# Mutating a minibinder against a HicB family antitoxin

The target was the HicB family antitoxin component of a toxin-antitoxin system from Selenomonas.

Target sequence: MAHLPDHYTYPAILQKIGDHYGVYFPDLPGCIATGAAADEAFAAAKEGLALHLWGMEQDGDTIPKPSAVDTLQMKQGDVLCLLDANMFSMRAEMNHRPVKKTLTIPWYLNELAEKHRLNFSQILQSALRDRLSV

Starting binder: GKRRKERYVFYARSKEDLRKGVKLFLEKLEREGIRVLSYDAREEDIPDLFPGDDDPSRVKYRQIVDAELEN

The two are predicted to dock like this:
Amino acid sequence: MAHLPDHYTYPAILQKIGDHYGVYFPDLPGCIATGAAADEAFAAAKEGLALHLWGMEQDGDTIPKPSAVDTLQMKQGDVLCLLDANMFSMRAEMNHRPVKKTLTIPWYLNELAEKHRLNFSQILQSALRDRLSV
Amino acid sequence: GKRRKERYVFYARSKEDLRKGVKLFLEKLEREGIRVLSYDAREEDIPDLFPGDDDPSRVKYRQIVDAELEN
Repeated sequence: MAHLPDHYTYPAILQKIGDHYGVYFPDLPGCIATGAAADEAFAAAKEGLALHLWGMEQDGDTIPKPSAVDTLQMKQGDVLCLLDANMFSMRAEMNHRPVKKTLTIPWYLNELAEKHRLNFSQILQSALRDRLSV
Repeated sequence: GKRRKERYVFYARSKEDLRKGVKLFLEKLEREGIRVLSYDAREEDIPDLFPGDDDPSRVKYRQIVDAELEN
């Protein structure tokens, strides 16, 4: 079973369209993000890229290799940026299936954590995200 | 001219930005000499992929636009 990459990076091109901005990806021509301001459009493009790639992964589509930036043809006024997608986070968010893990911890930690009303699941998830750099 | 079908997928944080983005993109195609013969871009909420997440910065709206074009 092939392991899909946890990170992708694609060139993205911002263009002003009327009173809005559009961001498109030369290597993913059907993927477009929009926003009223440039920073909003780029932010939508970053999350939109991850969503788009997740959909392609689910459909079994071939994910194209990113173009080298020096091969791209740019129009005047275009703004180029390299945007990355964290697919580990996106897959986790989209594959939100709870998995039970049965653990044991020292009694005193359990008593203190319950006394302070800590959320074991949230703490565990945070620790795992830190360890996995996600 | 040569007719073709294209699928575009738009992403935005708000429904208004999504609607405007689609409209402006199609108008841009026309200005570039690409005739838009028809399109299906009904205004719909994307499926709520993040139930209970009310963060306004989240990209909640995705719209598939199937267009028939002619160069």

All structures and outcomes here were predicted by a structural model, and none was measured.

## Round 1

When binder Tyr8 was mutated to Phe, Asp17 to Glu, Lys28 to Phe and Lys60 to Tyr, predicted binding fell far below that of the starting design, which remained the reference. In the binder's helix, Glu17 kept a hydrogen bond to target His20 but left target Thr34 and Gly35 for Ala36. Phe28 and Tyr60 reached target Gln15 and Glu47, respectively. However, the binder shifted, and its Arg58 lost a salt bridge to target Glu47, so the new contacts may have come at the expense of better ones.

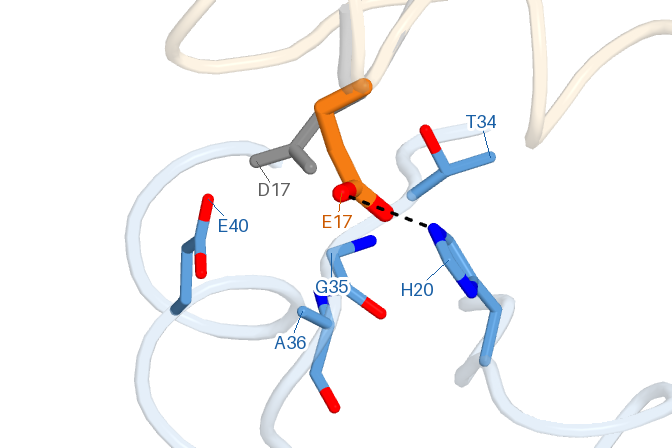
Binder Asp17 to Glu, with the old side chain in gray, the new in orange, and target His20, Thr34, Gly35, Ala36 and Glu40 in blue. The close-ups each come from a single predicted structure, whose polar contacts are dashed; the description keeps to bonds found in a majority of the models.

## Round 2

The variant with Val9 to Ile, Lys23 to Glu and Leu24 to Asn was expected to bind more strongly, and became the reference. On the binder's first strand, Ile9 preserved the backbone hydrogen bonds to target Gly30 and Ile32. In the helix, Glu23 made no lasting contact, while Asn24 gave up target His20 and hydrogen-bonded to the backbone of target Ile17, which a leucine side chain cannot do. Binder Phe25 and Lys28 also settled against target Tyr24, suggesting a better-seated helix.

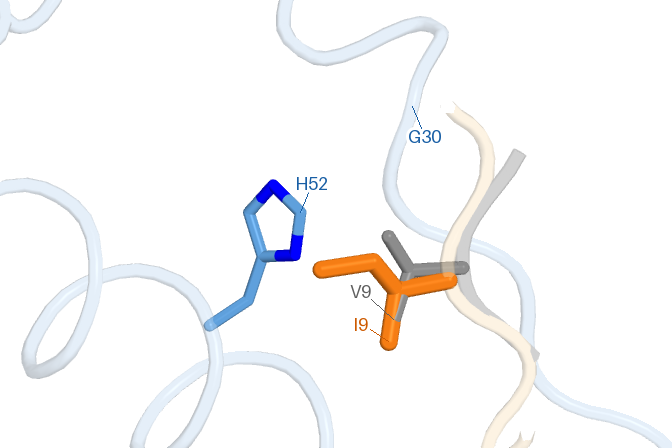
Binder Val9 to Ile, with target Gly30 and His52.

## Round 3

According to the model, Gly21 to Ala with Pro47 to Met decreased binding, so neither was kept. Binder Gly21 had only grazed target Thr34, whereas alanine rested against it; Met47, in a binder loop, stayed off the target. The added methyl may have crowded the helix, but the contacts did not explain the decline.

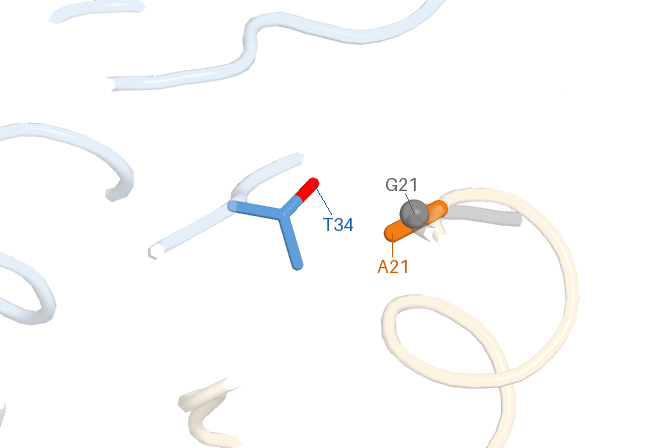
Binder Gly21 to Ala, beside target Thr34.

## Round 4

With Ile9 to Leu, Arg13 to Lys and Asp17 to Glu introduced, predicted binding stayed about the same, and the reference stood. Binder Leu9 reproduced isoleucine's contacts. Lys13, in a loop, formed a salt bridge with target Glu40 where arginine had only packed. Glu17 lost target His20, Thr34 and Gly35 while remaining near the like-charged Glu40. Gain and loss may have cancelled.

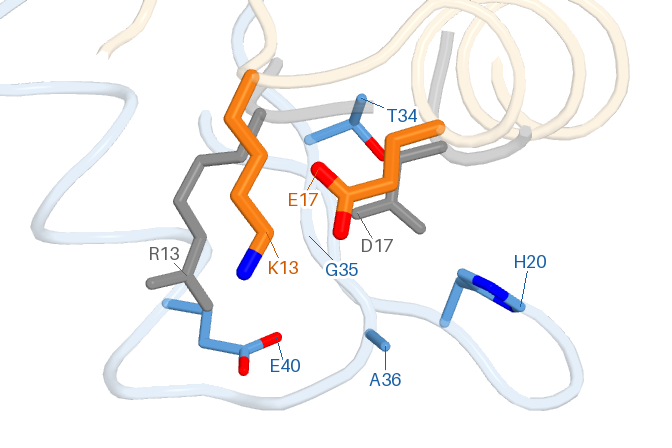
Binder Asp17 to Glu and Arg13 to Lys, with target His20, Thr34, Gly35 and Glu40.

## Round 5

The variant carrying Ala12 to Lys and Leu49 to Ile was predicted to bind far more weakly and was dropped. In a binder loop, Ile49 gained packing against target Leu51, Met90, Glu93 and Met94. On the first strand, Ala12 had lightly touched target Thr34 and Ala44, and lysine merely brushed Thr34. A long, charged side chain may have fitted poorly there, outweighing the loop's gains.

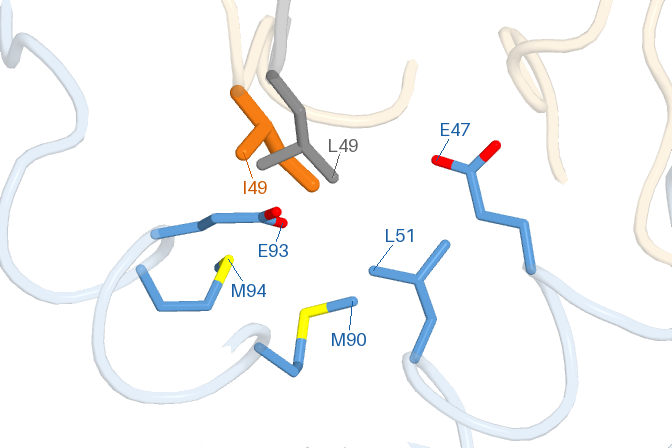
Binder Leu49 to Ile, with target Leu51, Met90, Glu93 and Met94.

## Round 6

In the model, Ile9 to Asn, Ala12 to Leu and Arg31 to Ile greatly decreased binding, leaving the reference unchanged. Binder Asn9 kept the strand's contacts, Leu12 only grazed target Thr34, and Ile31 lost a faint touch on target Ile17. These small differences explained little, although asparagine generally suits strands poorly, and enlarging Ala12 had again accompanied a large loss.

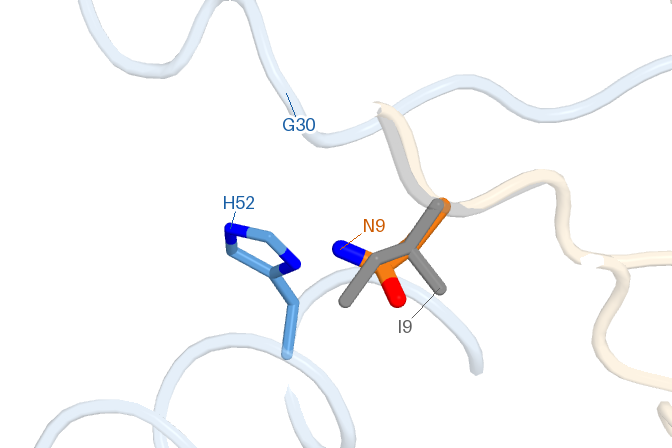
Binder Ile9 to Asn, with target Gly30 and His52.

## Round 7

When Asp17 to Thr and Glu27 to Leu were introduced, predicted binding improved, and both entered the reference. Binder Thr17 lay against target Thr34 and Gly35, giving up aspartate's hydrogen bonds but removing a negative charge near target Glu40. Relief of that repulsion plausibly helped. Binder Lys28 also gained a hydrogen bond to target Gln15. Leu27 made no persistent contact, though an effect through the helix remained possible.

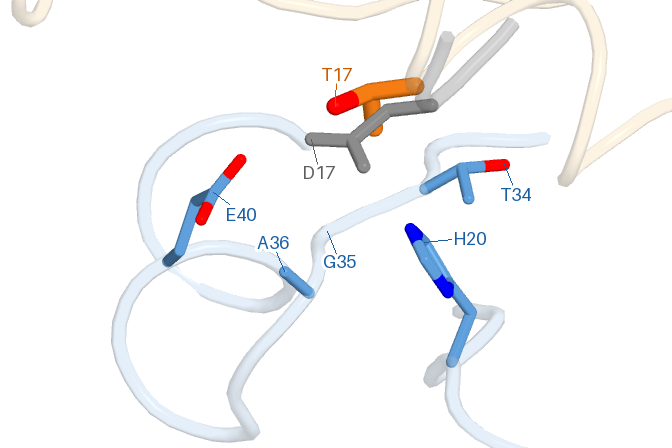
Binder Asp17 to Thr, with target His20, Thr34, Gly35 and Glu40.

## Round 8

The variant with Glu32 to Gln and Arg58 to Met was expected to bind far more weakly and was set aside. Binder Glu32, in the helix, had formed a salt bridge with target Lys75, and the loop residue Arg58 with target Glu47 and Glu93. Their neutral replacements hardly reached the target. Binder Arg13 picked up a bridge to target Glu47, apparently too little to compensate.

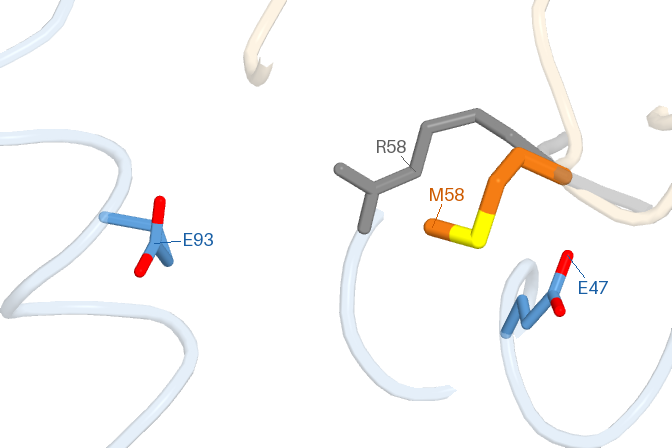
Binder Arg58 to Met, with target Glu47 and Glu93.

## Round 9

According to the model, Ile9 to Val, Arg13 to Lys, Thr17 to Asn and Asp48 to Glu decreased binding; none was retained. Binder Val9 and Lys13 kept their predecessors' contacts, and Glu48 stayed clear of the target. Asn17 hydrogen-bonded to target His20, Glu40 and Thr34 but stopped packing against Thr34. Such bonds must compete with water, so they may not have repaid the lost packing.

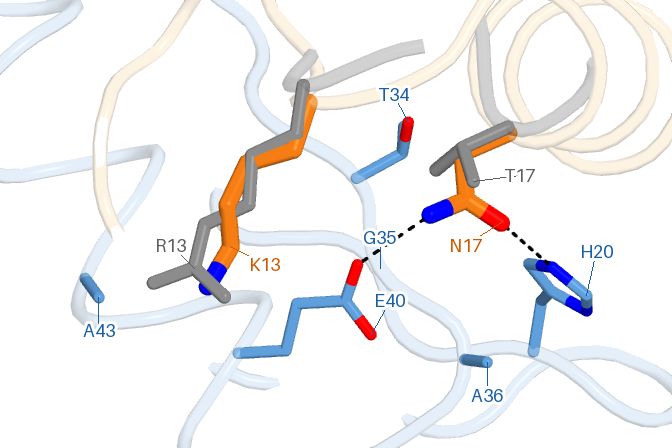
Binder Thr17 to Asn and Arg13 to Lys, with target His20, Thr34, Gly35 and Glu40.

## Round 10

Once Tyr11 to Thr and Lys28 to Val were introduced, predicted binding weakened sharply, and the reference held. On the binder's first strand, Tyr11 had nestled among target Cys31, Gly48, Leu51 and His52, hydrogen-bonding to the histidine. Lys28 had stretched across target Ile17 and Tyr24 to Gln15. The shorter replacements probably could not span these surfaces, but the model could not place the variant reliably, leaving its contacts unknown.

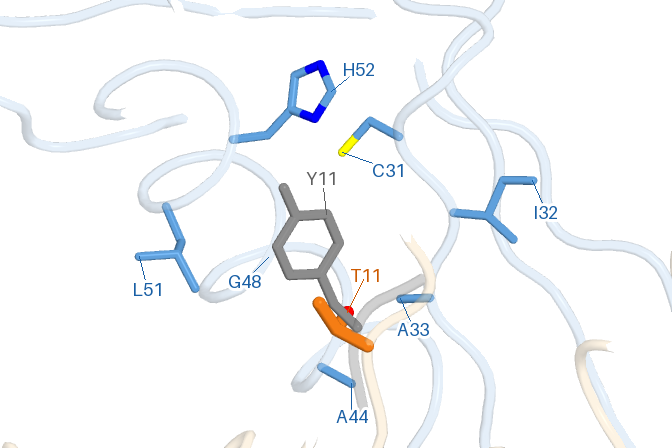
Binder Tyr11 to Thr, with target Cys31, Gly48, Leu51 and His52.

## Round 11

The variant combining Arg13 to Tyr, Glu32 to Arg and Arg58 to Phe was predicted to bind far more weakly and was discarded. No trustworthy arrangement of the complex emerged. Judging from the reference, binder Arg32 would have faced the like-charged target Lys75, Phe58 could not form salt bridges with target Glu47 or Glu93, and Tyr13 removed a positive charge beside target Glu40.

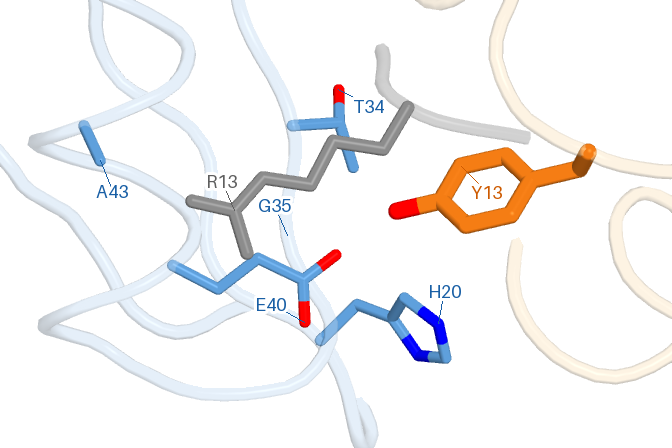
Binder Arg13 to Tyr, with the variant laid onto the reference's pose, near target Thr34, Glu40 and Ala43.

## Round 12

In the model, Arg13 to Lys, Lys20 to Tyr, Arg31 to Ser and Leu49 to Phe reduced binding, so the reference stayed. Binder Lys13 still met target Glu40, and Phe49 gained target Met94 and Arg97. Along the helix, Tyr20 kept target His20 but lost the salt bridge to Asp19, Ser31 fell away from target Ile17, and Lys28 lost its bond to target Gln15. Those losses may have outweighed the extra loop packing.

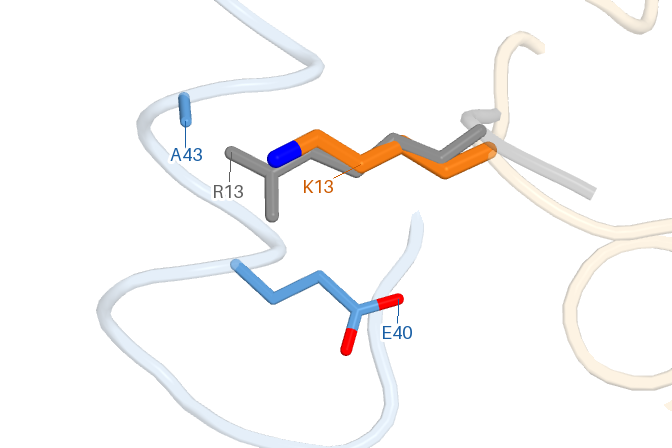
Binder Arg13 to Lys, with target Glu40 and Ala43.

## Round 13

When Arg7 to Asn and Tyr11 to Leu were introduced, predicted binding dropped steeply, and neither was kept. Binder position 7 only skimmed target Gly30 either way. Leu11 retained the backbone hydrogen bonds to target Ile32 and Thr34 and the packing against Gly48, but lost Cys31, Leu51 and His52. Strand pairing thus seemed insufficient without tyrosine's ring and hydroxyl.

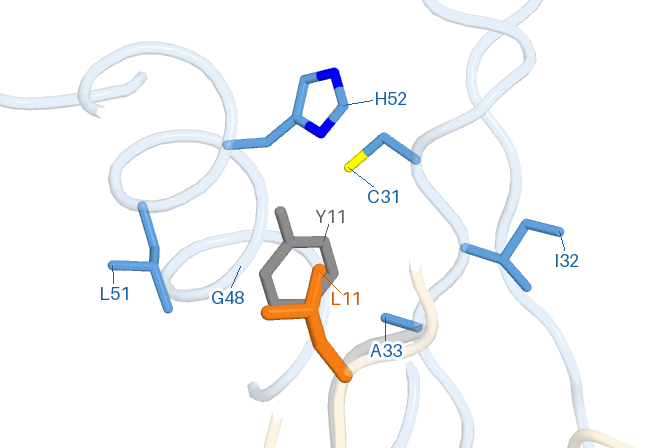
Binder Tyr11 to Leu, with target Cys31, Gly48, Leu51 and His52.

## Round 14

The variant with Phe10 to Tyr and Phe25 to Gln was expected to bind far more weakly and went no further. Both binder positions, one in the strand and one in the helix, still touched target Ile32, but Gln25 and Lys28 lost target Tyr24. Each mutation brought a polar group to a hydrophobic patch, so either could have been costly.

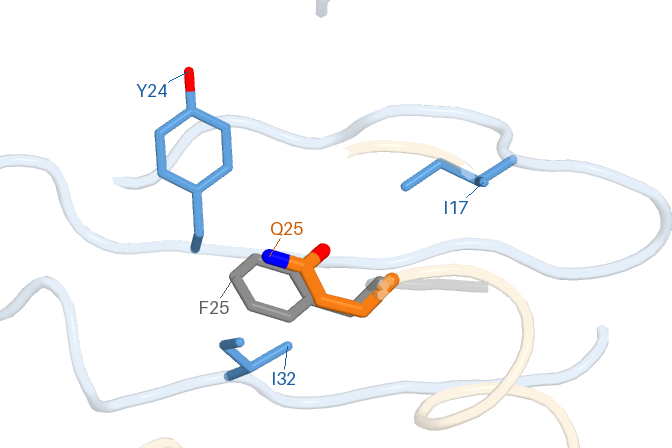
Binder Phe25 to Gln, with target Ile17, Tyr24 and Ile32.

## Round 15

According to the model, Ile9 to Val, Glu16 to Asp, Glu23 to Lys and Asn24 to Leu greatly decreased binding, and the reference remained. This reversed round 2 and added a mutation away from the interface. Binder Leu24 regained target His20 but lost the hydrogen bond to the Ile17 backbone, while Phe25 and Lys28 left target Tyr24. The reversal supported the idea that Asn24 helped seat the helix, without isolating its effect.

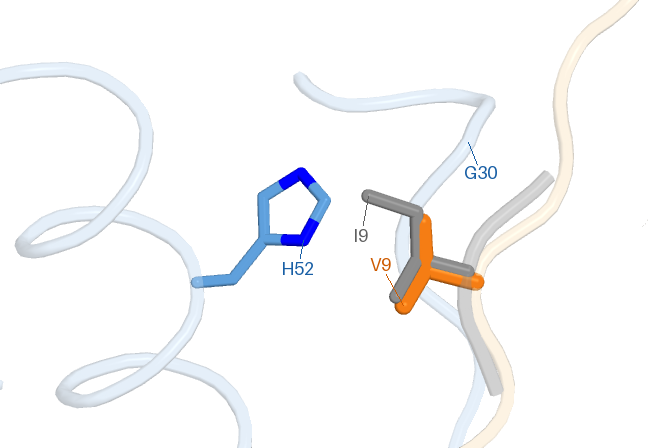
Binder Ile9 to Val, with target Gly30 and His52.

## Round 16

With Tyr11 to Lys and Leu49 to Asp introduced, predicted binding became much weaker, and both were dropped. Like leucine earlier, binder Lys11 kept the strand pairing and target Gly48 but lost Cys31, Leu51 and His52, suggesting that length could not substitute for tyrosine's ring. Binder Asp49 exchanged faint contacts with target Leu51 and Arg97 for packing against Pro98.

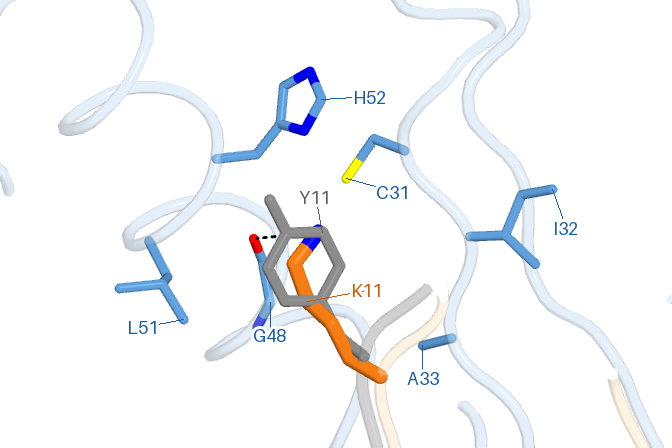
Binder Tyr11 to Lys, with target Cys31, Gly48, Leu51 and His52.

## Round 17

The variant with Arg7 to Phe, Tyr8 to Trp, Thr17 to Ile and Asn24 to Thr was predicted to bind far more weakly and was not adopted. The first three positions kept their target partners. Binder Thr24 still touched target Ile17 but no longer bonded to its backbone, perhaps lacking the reach. Binder Lys28 also lost target Tyr24, and Phe50 lost target Leu51 and Met94. No single mutation could be blamed.

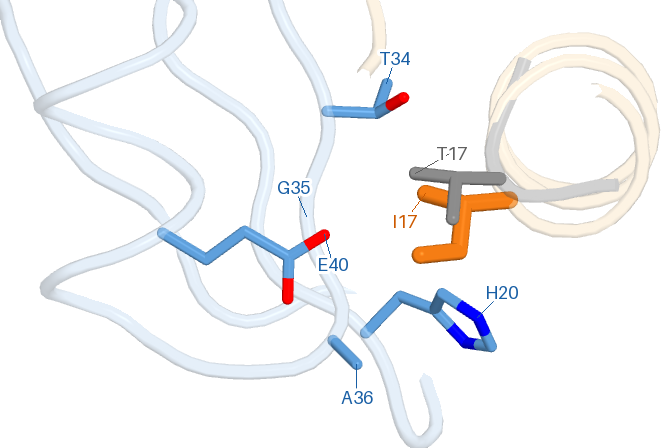
Binder Thr17 to Ile, with target His20, Thr34, Gly35 and Glu40.

## Round 18

In the model, the binder mutations Asp40 to Asn, Pro47 to Glu, Ile64 to Pro and Ala67 to Val increased binding, giving a new reference. These positions, on the second and third strands and in a loop, had no sustained target contact before or after. Binder Leu49 came to rest on target Leu51, while Lys20 lost its salt bridge to target Asp19. The contacts did not clearly explain the gain; an adjustment of the binder's fold was one possibility.

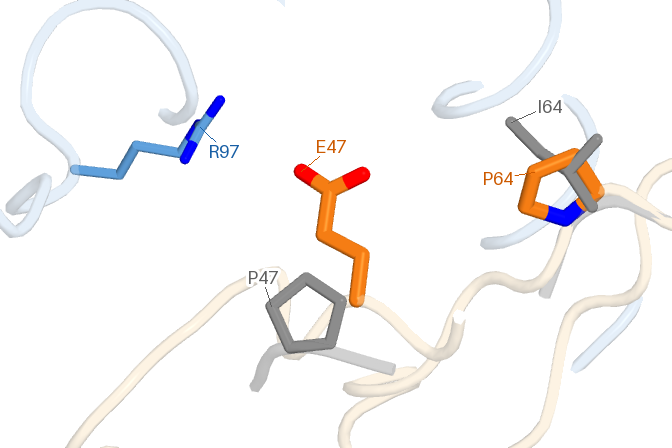
Binder Pro47 to Glu and Ile64 to Pro, with target Arg97.

## Round 19

When Arg13 to Pro and Arg58 to Tyr were introduced, predicted binding weakened, and the reference was kept. Binder Pro13 still lay against target Glu40. Tyr58 found target Ala43 and Ala44 and a backbone hydrogen bond with Glu47, but forfeited the salt bridges to Glu47 and Glu93. Binder Leu49 and Phe50 also left target Leu51. As with methionine and phenylalanine, a neutral residue seemed a poor match for this acidic patch.

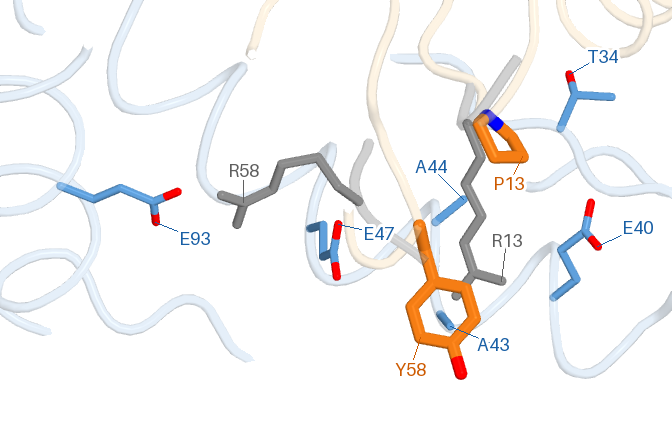
Binder Arg58 to Tyr and Arg13 to Pro, with target Glu40, Ala43, Ala44, Glu47 and Glu93.

## The final design

The best design came from round 18 and was predicted to bind far better than the start. It carried the mutations of rounds 2, 7 and 18.

Final binder: GKRRKERYIFYARSKETLRKGVENFLLKLEREGIRVLSYNAREEDIEDLFPGDDDPSRVKYRQPVDVELEN

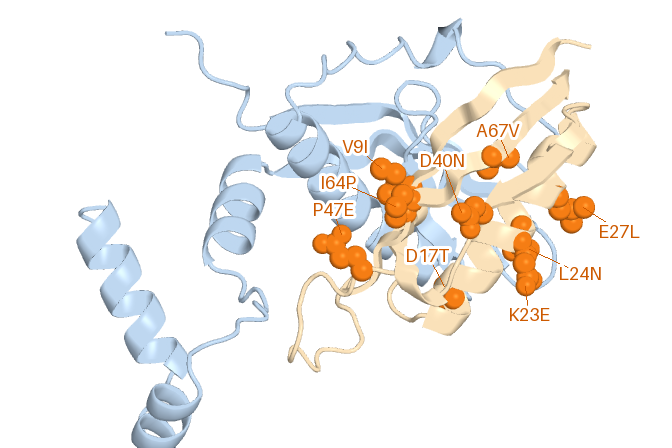
The whole final complex, with the target in pale blue, the binder in pale orange, and side chains that differ from the start as orange spheres.

## What this target wants from a binder

Because mutations always came in groups, preferences at single positions remained inferences. The predictions favored a binder strand paired through positions 9 and 11 with the backbone of target Gly30, Ile32 and Thr34. Tyrosine was preferred at 11, where it reached target Cys31, Leu51 and His52. Around it, the favored binder had isoleucine or perhaps leucine at 9, aromatic rings at 8 and 10, and a small alanine at 12.

In the binder's helix, the predictions favored a small, neutral Thr17 near target Glu40, Asn24 bonding to the backbone of target Ile17, and Phe25 and the long Lys28 covering target Tyr24. In the loops, hydrophobic Leu49, Phe50 and Val59 gathered around target Leu51. Complementary charges completed the interface, with binder Glu32 facing target Lys75 and binder Arg58 facing target Glu47 and Glu93.

The predictions argued against replacing binder Tyr11, enlarging Ala12, adding polarity at 10 and 25, or removing the charges at 32 and 58. New contacts were seldom enough when established ones were lost.